The chemical problem at this site is that greasy and charged groups lie close together. A binder has to cover exposed hydrophobic side chains and pair with the edge of a β-strand, all while accommodating nearby acidic and basic residues. The target is a phage ABA sandwich domain-containing protein, and the binder is a 63-residue minibinder. All structures and binding outcomes here come from computational prediction, with no assay behind them.

Target sequence: MTQKEQMVKLFKDNGLVKEDVFKHKHYTIITRSGIDKIQANLSIYISYDVIRCEPNYAVVKASANLHEESAIETFGSALKGEGYKDGNTNTWYVIETAEKRAMSRAVLKLAGLYALGVYGEDESESFKR

Starting binder: METREFTVRVPRGTPTEEIIDRARRAAREHGVELGPSVLDARASMRIERYRDYVIYHFRVRLP

This is the structural model for those sequences.
Amino acid sequence: MTQKEQMVKLFKDNGLVKEDVFKHKHYTIITRSGIDKIQANLSIYISYDVIRCEPNYAVVKASANLHEESAIETFGSALKGEGYKDGNTNTWYVIETAEKRAMSRAVLKLAGLYALGVYGEDESESFKR
Amino acid sequence: METREFTVRVPRGTPTEEIIDRARRAAREHGVELGPSVLDARASMRIERYRDYVIYHFRVRLP
Repeated sequence: MTQKEQMVKLFKDNGLVKEDVFKHKHYTIITRSGIDKIQANLSIYISYDVIRCEPNYAVVKASANLHEESAIETFGSALKGEGYKDGNTNTWYVIETAEKRAMSRAVLKLAGLYALGVYGEDESESFKR
Repeated sequence: METREFTVRVPRGTPTEEIIDRARRAAREHGVELGPSVLDARASMRIERYRDYVIYHFRVRLP
């Protein structure tokens, strides 16, 4: 089975539809709703610790597990710049942005999609360099 | 006795600066002052997210 066939099978197994997936440059991206579907389908439990919390900067650690396996840990960050080029987000909601980035990474890693080069929409914001 | 614990409950989509302001007020109500960096070595913060609101749990060690 090719990597593309493996990716399509994982999409179908998790209930993703065409609207949950898109391409950006050479990246395959799962929408925010698609990430939520994968998390629900796999029953992934995630807890979140805030590591840094400033009005314009947040770092969140996601501790996630699938079934009874040891939790994996991922980090998401958000730095609001004064202009588009000074940070990695333009939102006042840096805690929520950091959390979503950590969650997306954790879900995709546990689903086996990260190893196939699939990324989350919330992670793709930094790809626009 | 060596720690203070408190929570901040906000609607989803509350700006981070408002969350911090509320956390400082809640800390003072519990007899502690958060440092200039909200999460210095003495403080921790966890997220408990619900459909319409979020609860942030703080724990602060006393000097």

At the start, the binder's Met45 and Ile47 form backbone hydrogen bonds with the target's Val50 and Tyr48. Thr16, in the binder's first helix, hydrogen-bonds to the target backbone at Trp92, Val94 and Ile95. All mutations are in the binder, and each variant is compared with the baseline, the best design up to that point.

The first variant combines E17S and S37N, and predicted binding is improved. Glu17 lies against the target's Pro55, which the smaller serine only brushes. Loop residue Ser37 has no lasting partner, whereas asparagine just reaches the target's Cys53 and Glu54, and the binder's Leu39 adds contact with Ile51. Removing a negative charge near Glu54 may help, but neither mutation is tested alone. Both enter the baseline.

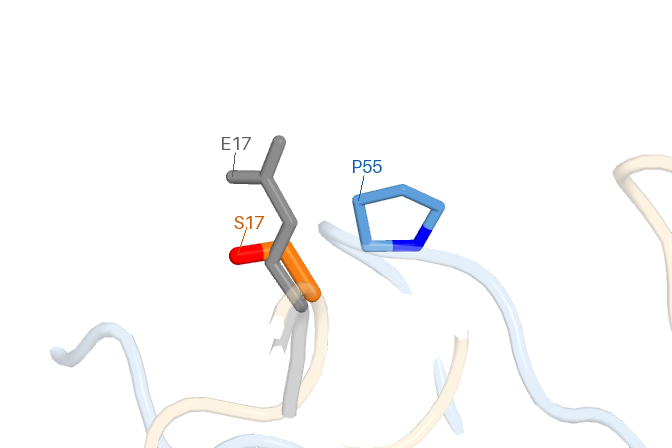
E17S beside the target's Pro55, with the old side chain gray, the new one orange and target residues blue. Only one of the repeated predictions is pictured each time, with dashes for its possible hydrogen bonds; a bond that most other predictions lack is treated as absent in the text.

With I20L and Y56L, predicted binding is sharply reduced. Leucine at helix position 20 covers the same target residues as isoleucine: Cys53, Glu54 and Pro55. On the binder's third strand, however, Tyr56 rests against the target's Ile95, and leucine loses that contact. Leu39 also leaves Ile51. Lost hydrophobic coverage is a plausible cause, though the altered shape at position 20 could contribute.

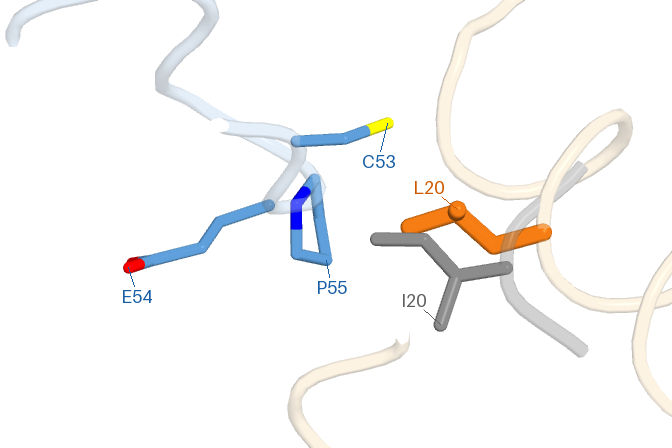
I20L with the target's Cys53, Glu54 and Pro55.

Pairing I20D with R49K reduces predicted binding. Lysine keeps the salt bridge that loop residue Arg49 makes with the target's Glu99. Aspartate gives up the Cys53 to Pro55 patch and hydrogen-bonds to the target's Asn88 and Trp92, with the binder in a different pose. A carboxylate probably fits poorly where a hydrocarbon sat next to Glu54.

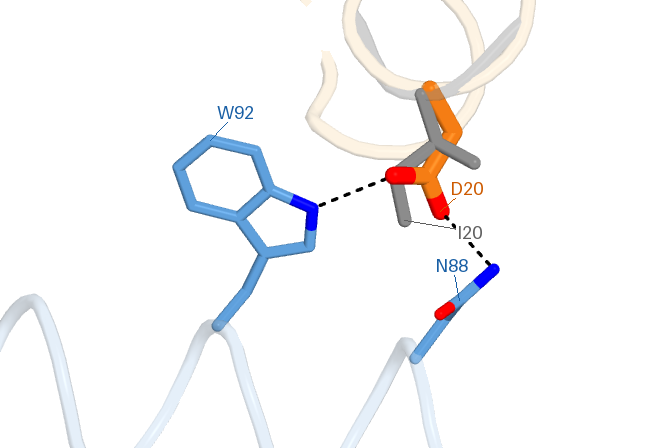
I20D with the target's Asn88 and Trp92, the old binder overlaid on the new pose.

Next come I20V and M45F, which greatly reduce predicted binding. The complex cannot be modelled reliably, so there are no new contacts to read. Valine shortens the side chain facing Pro55, while phenylalanine puts a rigid ring where flexible Met45 fits against the target's Val50 and Cys53. Either could spoil the fit.

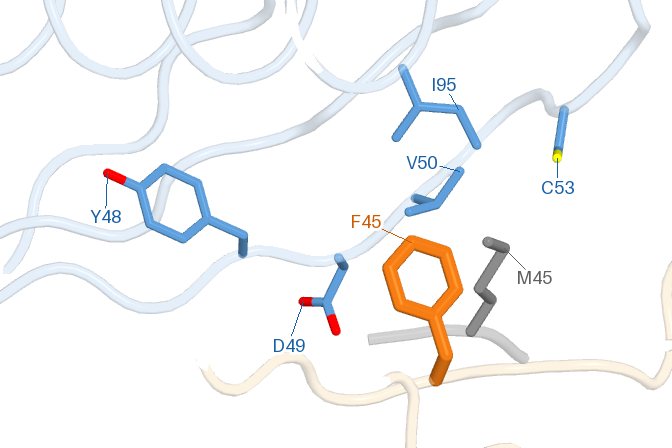
M45F overlaid on the earlier design's pose, with the target's Tyr48, Asp49, Val50, Cys53 and Ile95.

For N37F with V38M, predicted binding is reduced. Phenylalanine only skims the target's Arg52, Cys53 and Glu54, much as asparagine skims the last two, and methionine keeps valine's contact with Cys53. Meanwhile, neighboring Leu39 loses its hold on Ile51, Arg52 and Cys53. The extra bulk seems to displace the binder's loop while covering little new surface.

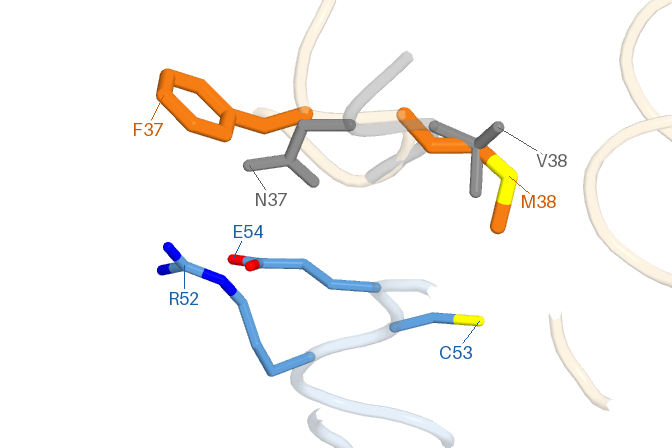
N37F and V38M with the target's Arg52, Cys53 and Glu54.

The combination of T16V and R49H lowers predicted binding steeply, and no trustworthy pose emerges. Valine has nearly the shape of Thr16 but lacks a hydroxyl to bond with the target backbone around Val94 and Ile95. Histidine is shorter than Arg49 and mostly neutral, so it is unlikely to keep the Glu99 salt bridge. Their effects cannot be separated here.

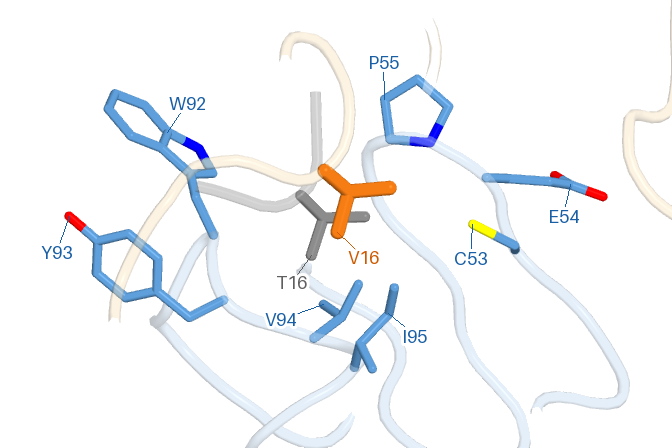
T16V with the target's Cys53 to Pro55 and Trp92 to Ile95.

T16I together with I20L also leaves predicted binding much reduced and the pose uncertain. Isoleucine removes the same hydroxyl and adds bulk, while leucine moves the branch point of the side chain facing Pro55. Leaving target backbone groups covered but unpaired could be costly, although I20L has already appeared in another much weaker prediction.

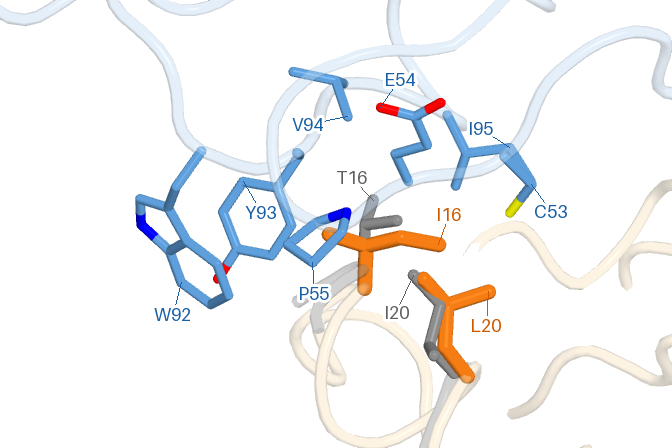
T16I and I20L with the target's Cys53 to Pro55 and Trp92 to Ile95.

With I19M and R49T, predicted binding is improved. In the helix, Ile19 sits against the target's Ile95, whereas methionine only grazes Ile95 and Cys53. Threonine trades Arg49's salt bridge for simple contact with Glu99. Elsewhere in the binder, Arg12 gains a salt bridge to Glu96, despite nearing the target's Lys100, and Ile47 reaches Ile95. Pro15 leaves the target's Tyr93, and Thr16 loses one of its bonds to Trp92. This mixed rearrangement singles out neither mutation, but it shows that the position 49 salt bridge is dispensable. Both are carried forward.

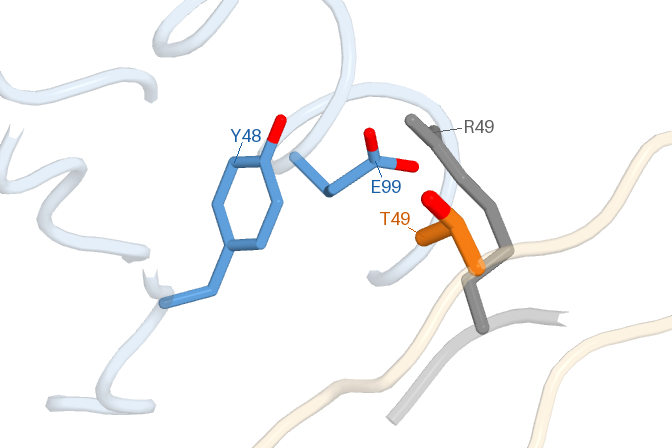
R49T with the target's Tyr48 and Glu99.

L39E, on its own, causes a large reduction in predicted binding. Leu39 lies across the target's Val50 and Arg52. Glutamate forms a salt bridge with Arg52, but it abandons Val50 and comes close to the like-charged Glu54. The binder's Ile47 also slips off Tyr48. An exposed ion pair apparently cannot repay the lost hydrophobic contact and added repulsion.

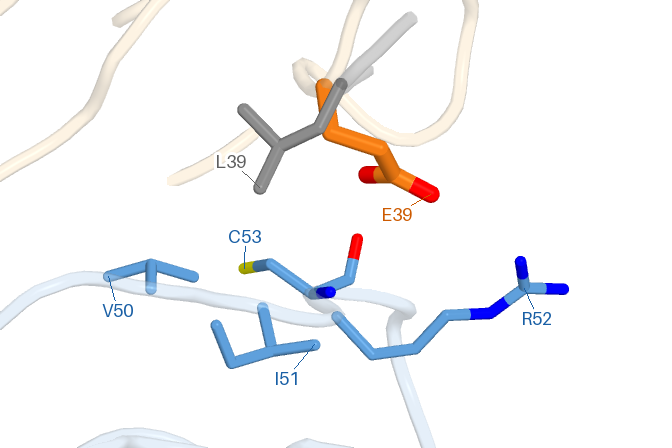
L39E with the target's Val50, Ile51, Arg52 and Cys53.

After R12V, predicted binding is essentially unchanged. Loop residue Arg12 forms salt bridges with the target's Glu96 and Glu99, while valine makes only faint contact with Glu96. The binder's Thr49 now hydrogen-bonds to Glu99. Arginine's attraction to the glutamates may be offset by nearby Lys100, which would explain why it is not missed. The baseline keeps Arg12.

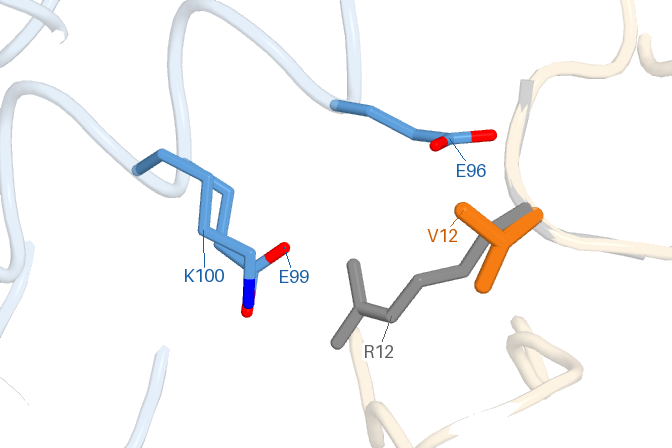
R12V with the target's Glu96, Glu99 and Lys100.

R12Y plus G13Q likewise makes no real difference to predicted binding. Tyrosine replaces the salt bridges with a hydrogen bond to the target's Arg32 and contact with Glu96. Glutamine preserves Gly13's backbone hydrogen bond to Glu96 and also leans on Tyr93. This loop appears tolerant of quite different side chains, and neither mutation is kept.

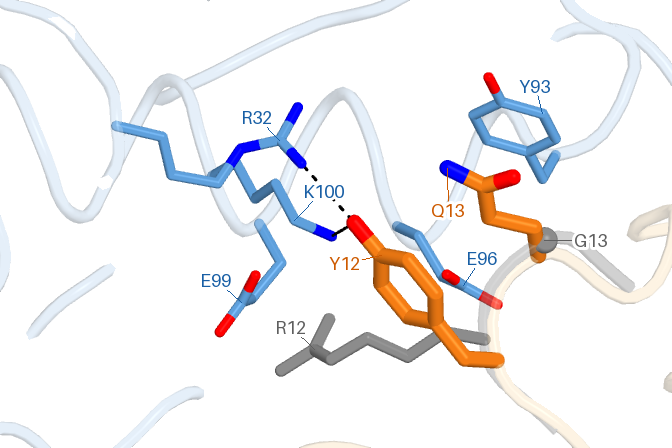
R12Y and G13Q with the target's Arg32, Tyr93, Glu96, Glu99 and Lys100.

When L39V is combined with T49E, predicted binding stays about level. Valine keeps the target's Val50 covered and touches Ile51 in place of Arg52. Glutamate hydrogen-bonds to Tyr48 and forms a salt bridge with Lys100, but sits near the negative Glu99, so its charge effects may cancel. New hydrogen bonds from the binder's Asn37 and Val38 to the Cys53 backbone bring no net gain, and the baseline stands.

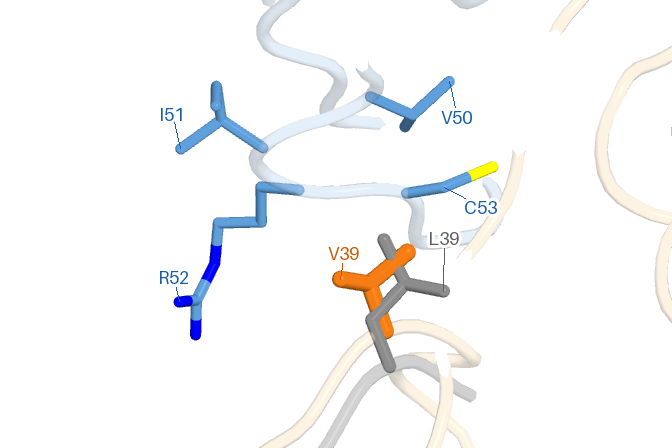
L39V with the target's Val50, Ile51, Arg52 and Cys53.

The single mutation L39Y strongly reduces predicted binding. Tyrosine still touches the target's Val50 and reaches Ile51, but the binder's second strand suffers: Met45 loses its backbone pairing with Val50, and Ile47 comes off Tyr48 and Val60. The ring is probably too large for this spot and pries the strands apart.

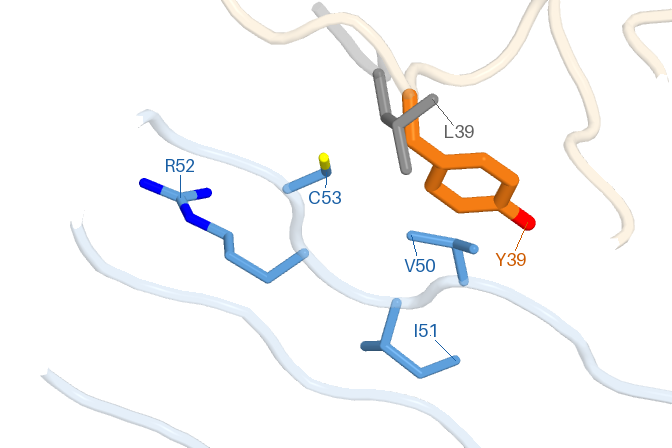
L39Y with the target's Val50, Ile51, Arg52 and Cys53.

Tested alone, L39V leaves predicted binding about the same. Valine gives up the target's Arg52 but holds Val50, with no other contacts changing. Set beside glutamate and tyrosine, this suggests that the position needs a modest aliphatic group on Val50 and that touching Arg52 is optional. Leu39 stays.

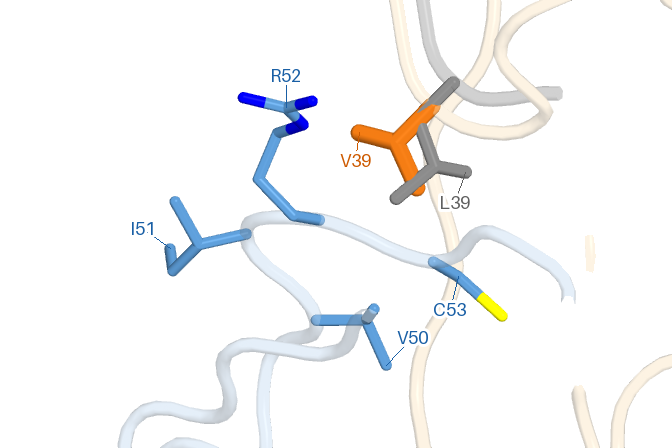
L39V by itself, with the target's Val50 through Cys53.

With G13W and T16M, predicted binding is heavily reduced. Tryptophan keeps the backbone bond to the target's Glu96 and lies against Tyr93 and Glu96. Methionine retains the backbone pairing with Trp92 and extends to Cys53, but loses threonine's hydrogen bonds to Val94 and Ile95. The binder's Ile47 also pulls away from Val60 and Ile95. Added hydrophobic surface seems a poor substitute for those bonds, though the bulky tryptophan may share responsibility.

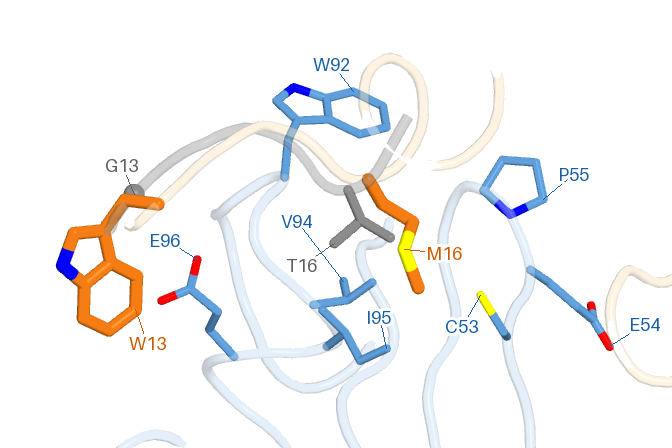
T16M and G13W with the target's Cys53, Glu54, Pro55, Trp92, Val94, Ile95 and Glu96.

Y50G improves predicted binding. Neither the binder's Tyr50 nor its glycine replacement has a lasting contact with the target. Met19 and Met45 now settle against the target's Ile95, while Ile47 leaves it. Glycine may let the loop after the second strand turn more comfortably, but the contacts alone do not explain the gain. The mutation joins the baseline.

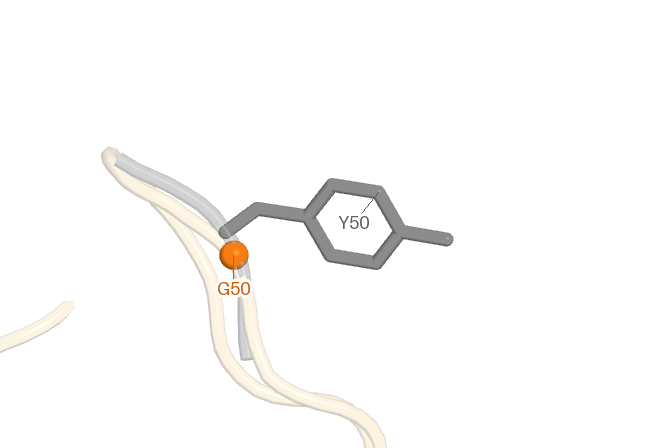
Y50G, with no target residue close enough to be drawn.

The best design overall carries E17S, I19M, S37N, R49T and Y50G. Its interface is modelled confidently, and its predicted binding is greatly improved over the start.

Final binder: METREFTVRVPRGTPTSEMIDRARRAAREHGVELGPNVLDARASMRIETGRDYVIYHFRVRLP

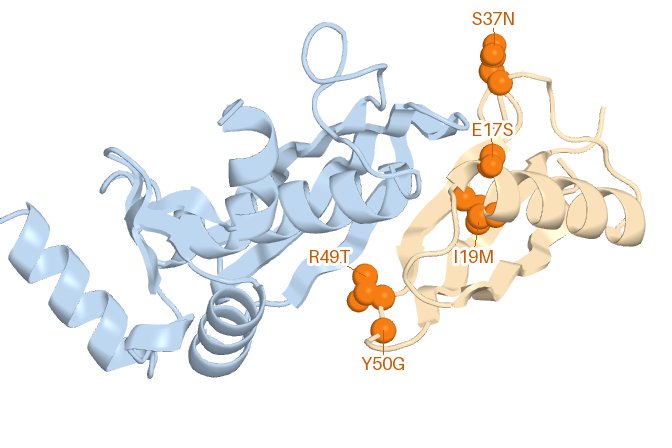
The final complex, with the target pale blue, the binder pale orange and side chains that differ from the start as orange spheres.

The predictions favor a binder that keeps Met45 and Ile47 paired with the target strand at Val50 and Tyr48, supported by a leucine or valine at position 39. They favor hydrophobic cover for the target's Ile95, supplied here by Met19, Met45 and Tyr56, and an isoleucine at position 20 against Cys53 to Pro55. Position 16 appears to need a small hydroxyl-bearing side chain for the backbone of Val94 and Ile95, although positions 16 and 20 are only ever changed alongside another mutation.

Salt bridges from binder positions 12 and 49 look optional, and glycine is preferred to tyrosine in the loop at 50. The changes to avoid are an acid or a large ring at 39 and, less certainly, extra bulk at 37 and 38, a charge at 20, or a purely hydrophobic residue at 16.